# Tuning an antibody Fv against a DUF4351 domain-containing protein

The target is a DUF4351 domain-containing protein from Lysinibacillus sp. FSL H8-0500.

Target sequence: MTLAEILRNEGREEGRQEGRQEGEMQALSRMTIIQLTQKFGELPEKLKHRISQANIEALNQIVSNIFTFSDLDEVKGYLFQ

Starting heavy chain (HC) and light chain (LC), each numbered sequentially: VH: EVQLQESGPSLVKPSQTLSLTCSVTGDSITSDYWSWIRKFPGNKLEYMGYINYRGSTYYHPSLKSRISITRDTSKNQYYLQLNSVTTEDTATYYCARNQGDYWGQGTSVTVSS VL: DIVLTQSPATLSVTPGDSVSLSCRASQSVYKNLHWYQQKSHESPRLLIKYATQLESGIPSRFSGSGSGTDFTLSINSVETEDFGMYFCQQQYNLPPTFGGGTKLEIK

This is the structural model for those sequences.
């Protein structure tokens, strides 16, 4: 295996891993938006943006508590404003 | 297990740039948010900013003109640069996973002539 | 910025006492309020996340309550290892902010 082949393989694996992790975060945030939209209707664009930027713990908190939320202000309480 | 470790100088002169490294093991810095937090003499904690899994950053508004947070995903490290330091920047600096469940041990930085 | 005011500044107790530490926010942070312990020469340790949720590995003598602006950290039967600083933190508004801390010390 040449040096060029080694560097190409390392770059492919790094890009694949980064893309998979980003894809998992995007999927979780999209599913969270879908669930909230089913409960509350169309969400404000600012809130959708905050959800798309949320970490895994915040998204898990929202999903775990979705049945107890009475309004979107409670959802915002798990996200950076 | 996730572990974070700060490294960098313990003494920096006024007007210079403070540069710190956070080395992360047990998790990838391309998954989640990674923060810098400092503790001043007198036990006052200040959140400085983050870099997230996409490489996007947030900076505390009072620091925005002087701070930079960057990363090297191949080394699994992220970095703090704080320009034009003064004695008011003397603090213990921590790196942490943003939700607060993992912190580095902290590195004491003194800004003095 | 959201100001978090912790009281008392210092709390002197004997091991075995039960105590409560207060954190008040200048505006509602809902449940996005977290509690940390910091002992001398150590980094902060997350105790309670989202006002009431005990972090994995934290002893059950610790508990949190409150929402909105008034929050309490309770320690049932303080042990000698519990002495140190306690901080609350909000992550509802950027920038995240910390309280000034409560020092728990032996009487």

All structures and binding effects described here come from computational prediction, not from experiments at the bench.

## Trial 1: HC Y53S

Put simply, HC Y53S is predicted to leave this binder holding the target about as tightly as before. In the parent, this CDR-H2 tyrosine lies against target M25 and hydrogen bonds to the backbone of target S52. Serine loses the bond and only grazes the methionine. Since that costs so little, I infer that the ring is dispensable. The change is not kept.

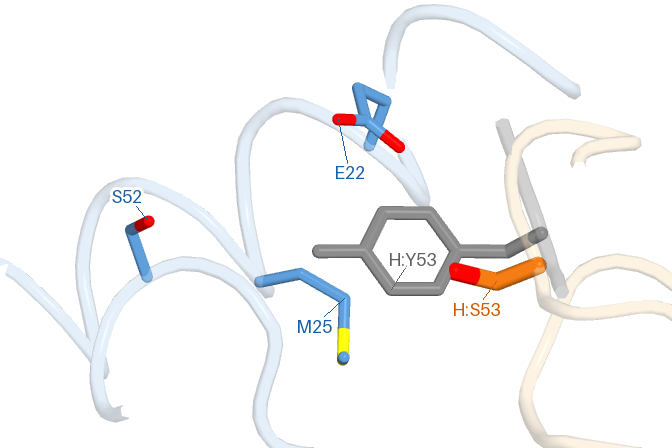
HC Y53S near target E22, M25 and S52, with the old side chain in gray, the new one in orange and target residues in blue. Each close-up shows one of several predicted models, with close polar atoms joined by dashes; the text counts only contacts that most of the models share.

## Trial 2: HC N52F and LC Y50T/Q91L

HC N52F with LC Y50T/Q91L sharply weakens predicted binding. The model cannot place the variant reliably, so we have only the old contacts to reason from. HC N52 brushes target Q53, LC Q91 rests on target F80, and LC Y50, in CDR-L2, covers target Q61 and Y78.

Threonine is too short to replace a ring spanning two helices, and phenylalanine may crowd the HC site. Either could contribute, but the trial does not separate the three changes. The parent stays.

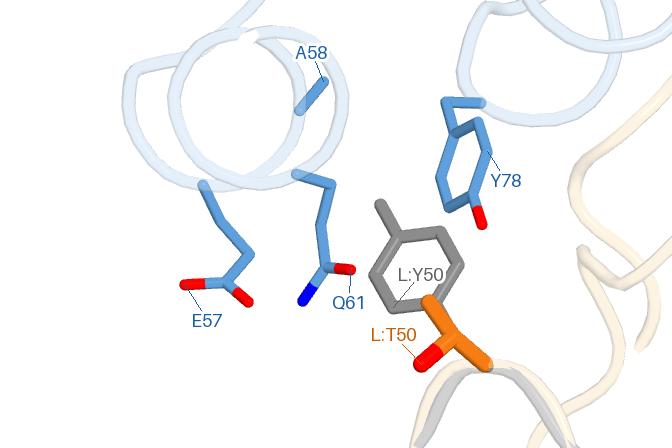
LC Y50T near target E57, A58, Q61 and Y78, with the variant laid onto the parent's pose.

## Trial 3: HC D32N/Y53D/N98Q

As far as predicted binding goes, HC D32N/Y53D/N98Q is beneficial. In CDR-H1, HC D32 only skims target N55, while the neutral asparagine lightly touches target M25, N55 and I56. HC D53 keeps the contact with target M25. It gives up the tyrosine's bond to the target S52 backbone, but neighboring HC R54 now makes one there.

In CDR-H3, HC N98 sits at the edge of target N55 and F80. Glutamine, one methylene longer, settles against F80, and LC P96 joins it. Better enclosure of that hydrophobic ring is a plausible source of the gain, though no single change can take the credit. All three go into the new parent.

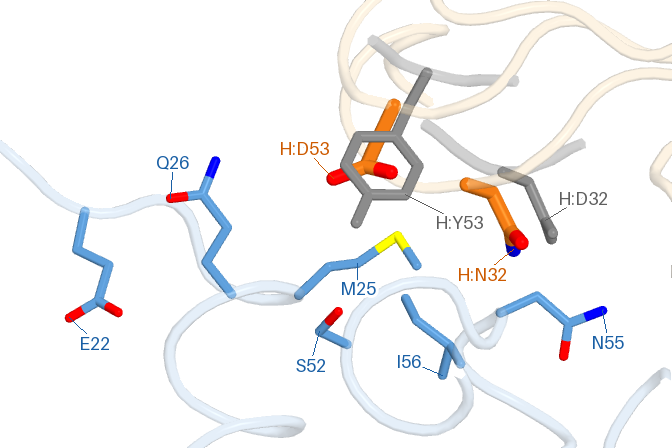
HC Y53D and D32N with target E22, M25, Q26, S52, N55 and I56.

## Trial 4: HC Y33R and LC Y30K

Under HC Y33R and LC Y30K, the computed affinity drops steeply, and no dependable pose emerges. HC Y33 lies across target Q53, A54 and N55, where a helix runs into a loop, and hydrogen bonds to the Q53 backbone. LC Y30, in CDR-L1, rests on target D73 and G77.

Both changes trade a flat ring for a flexible, positively charged chain. Lysine near target D73 might look attractive, but glycine exposes a stretch of helix backbone that a ring is well shaped to cover. I suspect lost packing at one or both sites. Neither change is kept.

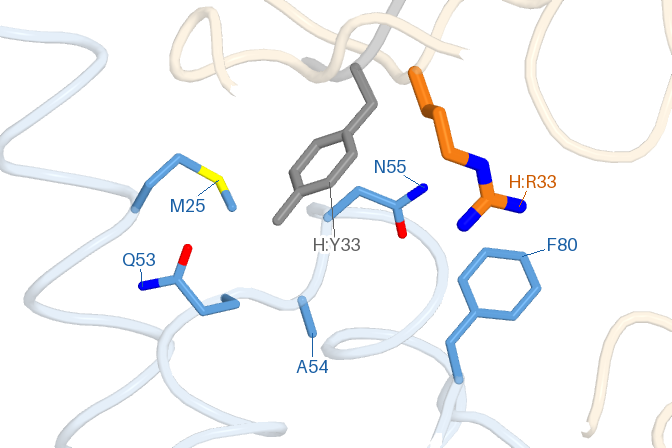
HC Y33R with target M25, Q53, A54, N55 and F80.

## Trial 5: HC Q99F

In this model, HC Q99F appears to leave the binder much worse at binding the target. The CDR-H3 glutamine lies against target E57, and with phenylalanine there the complex has no well-defined arrangement.

This is a single change, so the position itself is sensitive. A slim amide suits the neighborhood of a carboxylate, whereas a bulky ring without hydrogen-bonding groups probably crowds it or shields it from water. The parent keeps its glutamine.

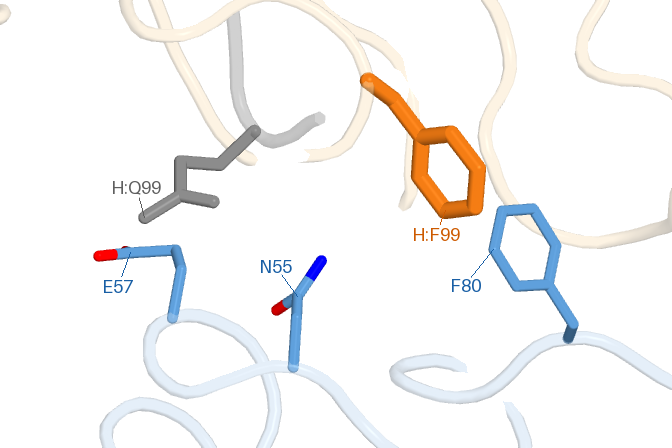
HC Q99F near target N55, E57 and F80, with the variant laid onto the parent's pose.

## Trial 6: HC Y33F and LC Q91L

Put simply, HC Y33F with LC Q91L makes the binder stick more tightly in the prediction. Without its hydroxyl, HC F33 loses the bond and the packing with target Q53, but it stays on target A54 and N55 and reaches M25. That hydrogen bond is evidently not essential.

In CDR-L3, LC L91 contacts target F80 just as the glutamine does, now offering a nonpolar partner to a nonpolar ring. Either change could supply the gain, and both are carried forward. LC Q91L also appears in trial 2, which suggests that the trouble there involves its companions.

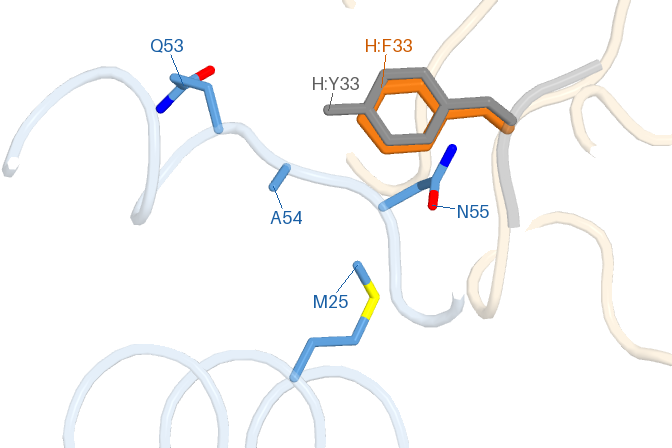
HC Y33F with target M25, Q53, A54 and N55.

## Trial 7: HC T30I and LC P96A

HC T30I with LC P96A has no appreciable effect on modelled binding. HC T30, in CDR-H1, makes no consistent contact, and isoleucine merely grazes target Q21. In CDR-L3, LC A96 still sits against target F80, as the proline does.

Unless two effects cancel, the first position is peripheral and the second can manage with either small nonpolar residue. The parent is unchanged.

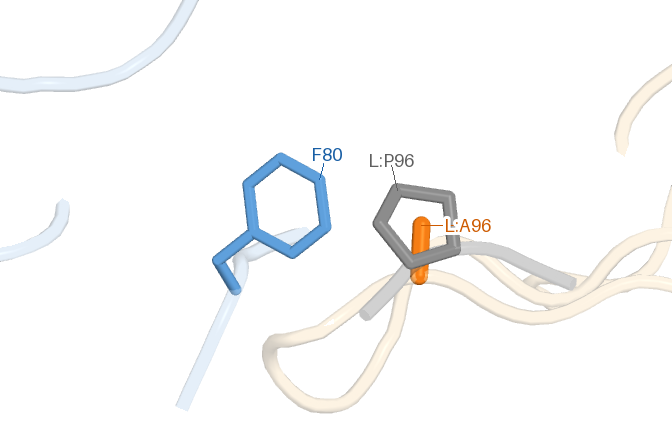
LC P96A beside target F80.

## Trial 8: LC N32D/Y92L/N93D

For predicted binding, LC N32D/Y92L/N93D is severely detrimental, and the model finds no convincing placement. These residues meet the end of the target's last helix and its tail. LC N32, in CDR-L1, hydrogen bonds to the backbone of target G77. In CDR-L3, LC Y92 lies on target G77 and Q81 and pairs backbone to backbone with Q81, while LC N93 lightly touches target F80 and Q81.

A helix end exposes carbonyl oxygens, to which asparagine can donate a hydrogen bond and aspartate cannot. Two added negative charges and a lost ring could each hurt here. None of the three is retained.

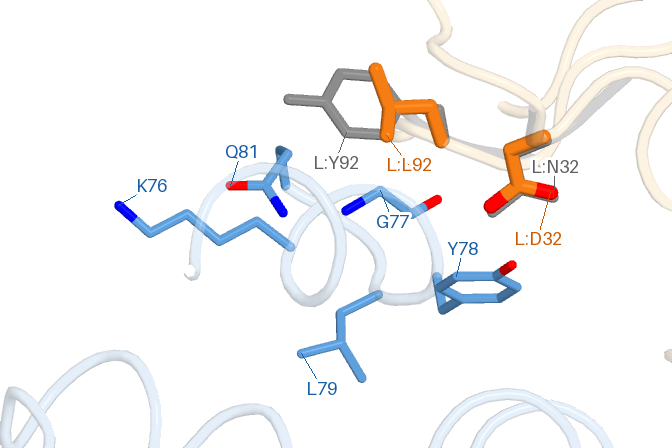
LC Y92L and N32D near target K76, G77, Y78, L79 and Q81, with the variant laid onto the parent's pose.

## Trial 9: LC Y50F/L94V

Under LC Y50F/L94V, the expected affinity moves downward. LC F50 keeps the tyrosine's contacts with target Q61 and Y78 but loses the one with E57. In CDR-L3, LC V94 touches target F80, as leucine does.

The visible loss points to the tyrosine hydroxyl, a reasonable neighbor for glutamate, although the branched valine may also fit less well. The parent stays.

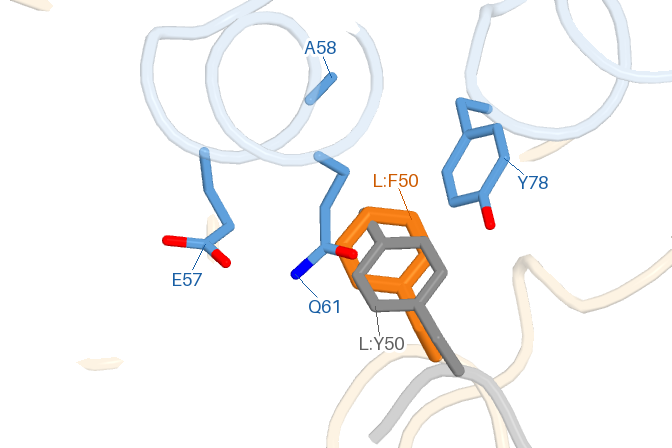
LC Y50F with target E57, A58, Q61 and Y78.

## Trial 10: HC N52S and LC Y92D

In this model, HC N52S with LC Y92D appears to make a far poorer binder, with no trustworthy pose. HC N52 has only a glancing contact with target Q53, whereas LC Y92 covers target G77 and Q81.

Aspartate can in principle keep the backbone bond to target Q81, but it removes the ring and puts negative charge near the target's C terminus. That seems the likelier problem, although HC N52 could help shape CDR-H2. Both changes are dropped.

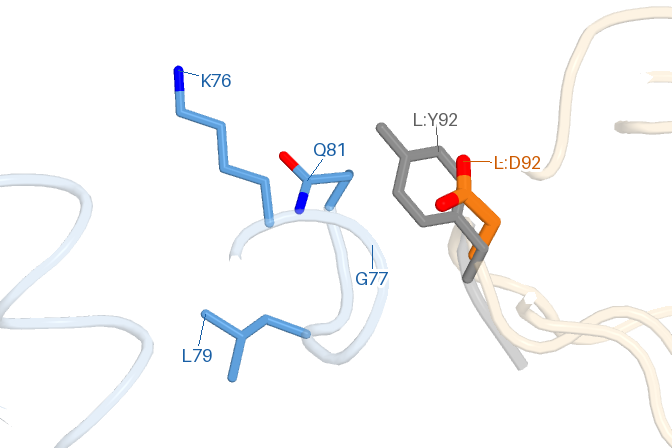
LC Y92D near target K76, G77, L79 and Q81, with the variant laid onto the parent's pose.

## Trial 11: LC N32L/Y92F

Put simply, LC N32L/Y92F is predicted to loosen the binder's grip greatly. The Fv also docks differently. LC L32 lies against target Q35 and I66, and LC F92 contacts target K39, including through a backbone hydrogen bond. Their former contacts with target G77 and Q81 are gone.

I would not read the new contacts as gains. Leucine cannot make the side-chain bond to target G77, which may release the original pose, but the missing tyrosine hydroxyl could matter too. The parent is retained.

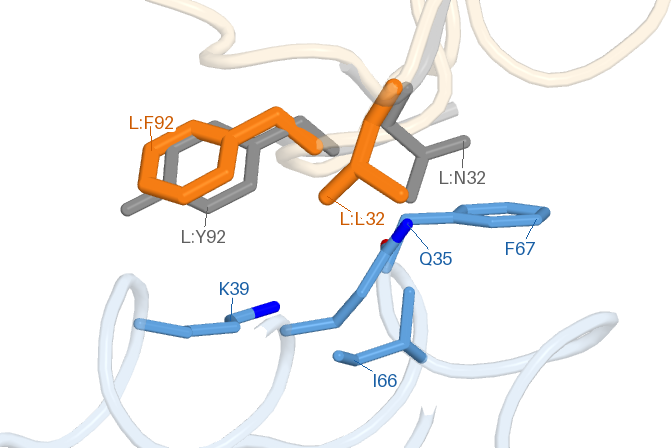
LC Y92F and N32L with target Q35, K39, I66 and F67, the parent being laid onto the variant's pose.

## Trial 12: HC D53T

HC D53T weakens binding in the prediction. Aspartate sits against target M25, while threonine only brushes target E22 and M25.

Poorer contact may contribute, yet serine also loses this packing in trial 1, at little cost in that earlier background. The contacts therefore do not fully explain the preference. HC D53 stays.

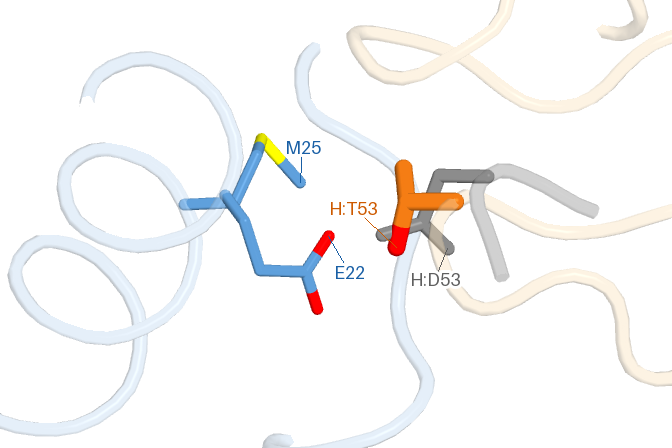
HC D53T near target E22 and M25.

## Trial 13: HC D53V and LC K49R/L94F

As far as modelled binding goes, HC D53V with LC K49R/L94F is strongly detrimental, leaving the docking unresolved. In the parent, HC D53 contacts target M25, LC L94 contacts target F80, and the framework residue LC K49 forms a salt bridge with target E57.

Arginine keeps the charge but changes its reach and shape, phenylalanine adds bulk beside target F80, and valine is branched like the threonine of trial 12. Any of these could contribute, and none is carried forward.

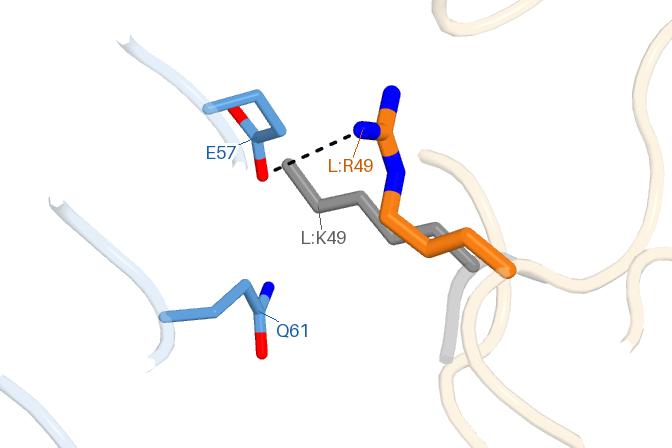
LC K49R with target E57 and Q61.

## Trial 14: LC L94S

Under LC L94S, the computed affinity moves upward. Serine still touches target F80, but that ring's other partners change. HC Y50 and Y58, both in CDR-H2, now lie against it, while HC Q98 and LC L91 no longer do.

My reading is that the smaller side chain lets target F80 settle against the two tyrosines. Valine, in trial 9, may not free enough room, or its effect may be masked by the accompanying change. LC S94 enters the parent.

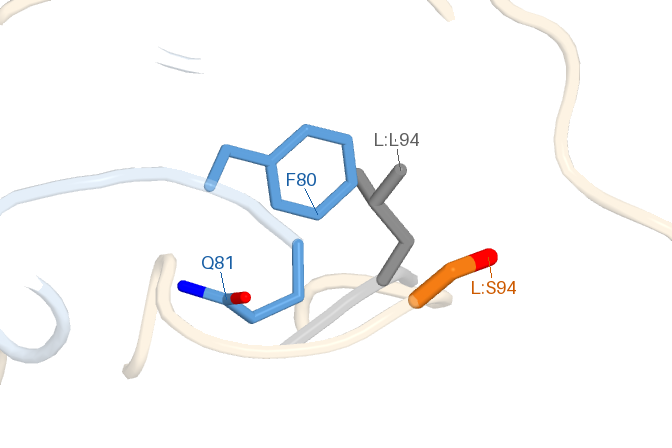
LC L94S beside target F80 and Q81.

## Trial 15: LC Y30F

In this model, LC Y30F appears to leave the binder no better or worse at binding. Phenylalanine covers target D73 and G77 just as tyrosine does.

The hydroxyl seems to add little, consistent with the ring doing the work at this position. The parent keeps its tyrosine.

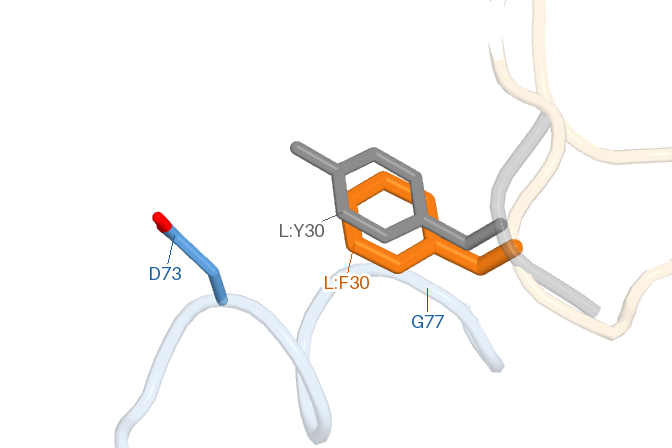
LC Y30F against target D73 and G77.

## Trial 16: LC K49T/Y50H

Put simply, LC K49T/Y50H makes the binder stick far less tightly in the model. The pose changes as well. LC T49 loses the salt bridge to target E57 and finds no lasting partner. LC H50 leaves target E57, Q61 and Y78, instead contacting target Q38 and G41 and hydrogen bonding to the backbone of T37 and Q38.

Removing two neighboring contacts with target E57 together probably undoes an anchor of the original pose, though their shares cannot be separated. Neither change is kept.

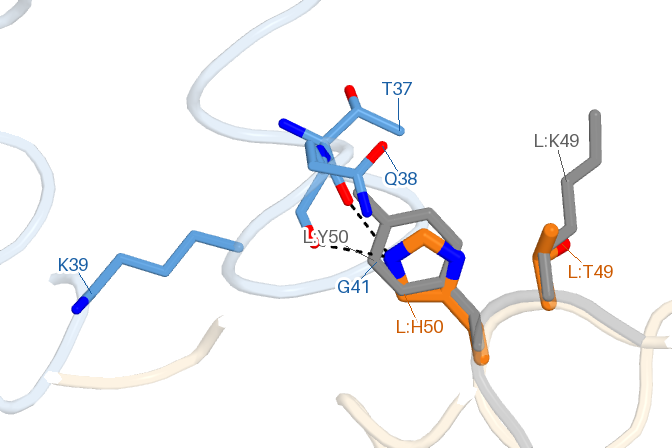
LC Y50H and K49T with target T37, Q38, K39 and G41, the parent being laid onto the variant's pose.

## What this target wants from a binder

The best design comes from trial 14 and carries HC D32N/Y33F/Y53D/N98Q and LC Q91L/L94S. It is predicted to bind far better than the starting Fv, with a confidently modelled interface.

Final sequences: VH: EVQLQESGPSLVKPSQTLSLTCSVTGDSITSNFWSWIRKFPGNKLEYMGYINDRGSTYYHPSLKSRISITRDTSKNQYYLQLNSVTTEDTATYYCARQQGDYWGQGTSVTVSS VL: DIVLTQSPATLSVTPGDSVSLSCRASQSVYKNLHWYQQKSHESPRLLIKYATQLESGIPSRFSGSGSGTDFTLSINSVETEDFGMYFCQQLYNSPPTFGGGTKLEIK

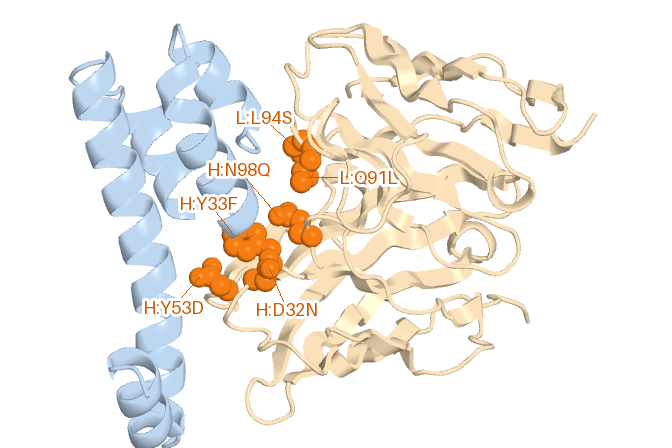
The final complex, with the target in pale blue, the binder in pale orange and side chains that differ from the start as orange spheres.

The predictions favor an aromatic enclosure for target F80, formed by HC Y50 and Y58 alongside LC P96 and a small serine at LC 94. Around target N55 they favor neutral amides: HC N32, Q98 and Q99 all hydrogen bond to it in the final model, while the HC F33 ring covers target A54 and N55. Nearby, HC D53 rests on target M25, HC R54 bonds to the target S52 backbone, and HC S31 bonds to target Q21.

On the LC side, the favored arrangement keeps K49 paired with target E57, Y50 across target E57, Q61 and Y78, and Q53 bonded to target Q61. The end of the target's last helix suits either tested ring at LC 30, a hydrogen bond donor at LC 32 and tyrosine at LC 92.

The predictions disfavor phenylalanine at HC 99 and threonine at HC 53. They also argue against swapping interface rings for charged side chains, or disturbing LC K49/Y50 or LC N32/Y92, though those warnings rest on combined changes and apply less certainly to any one residue.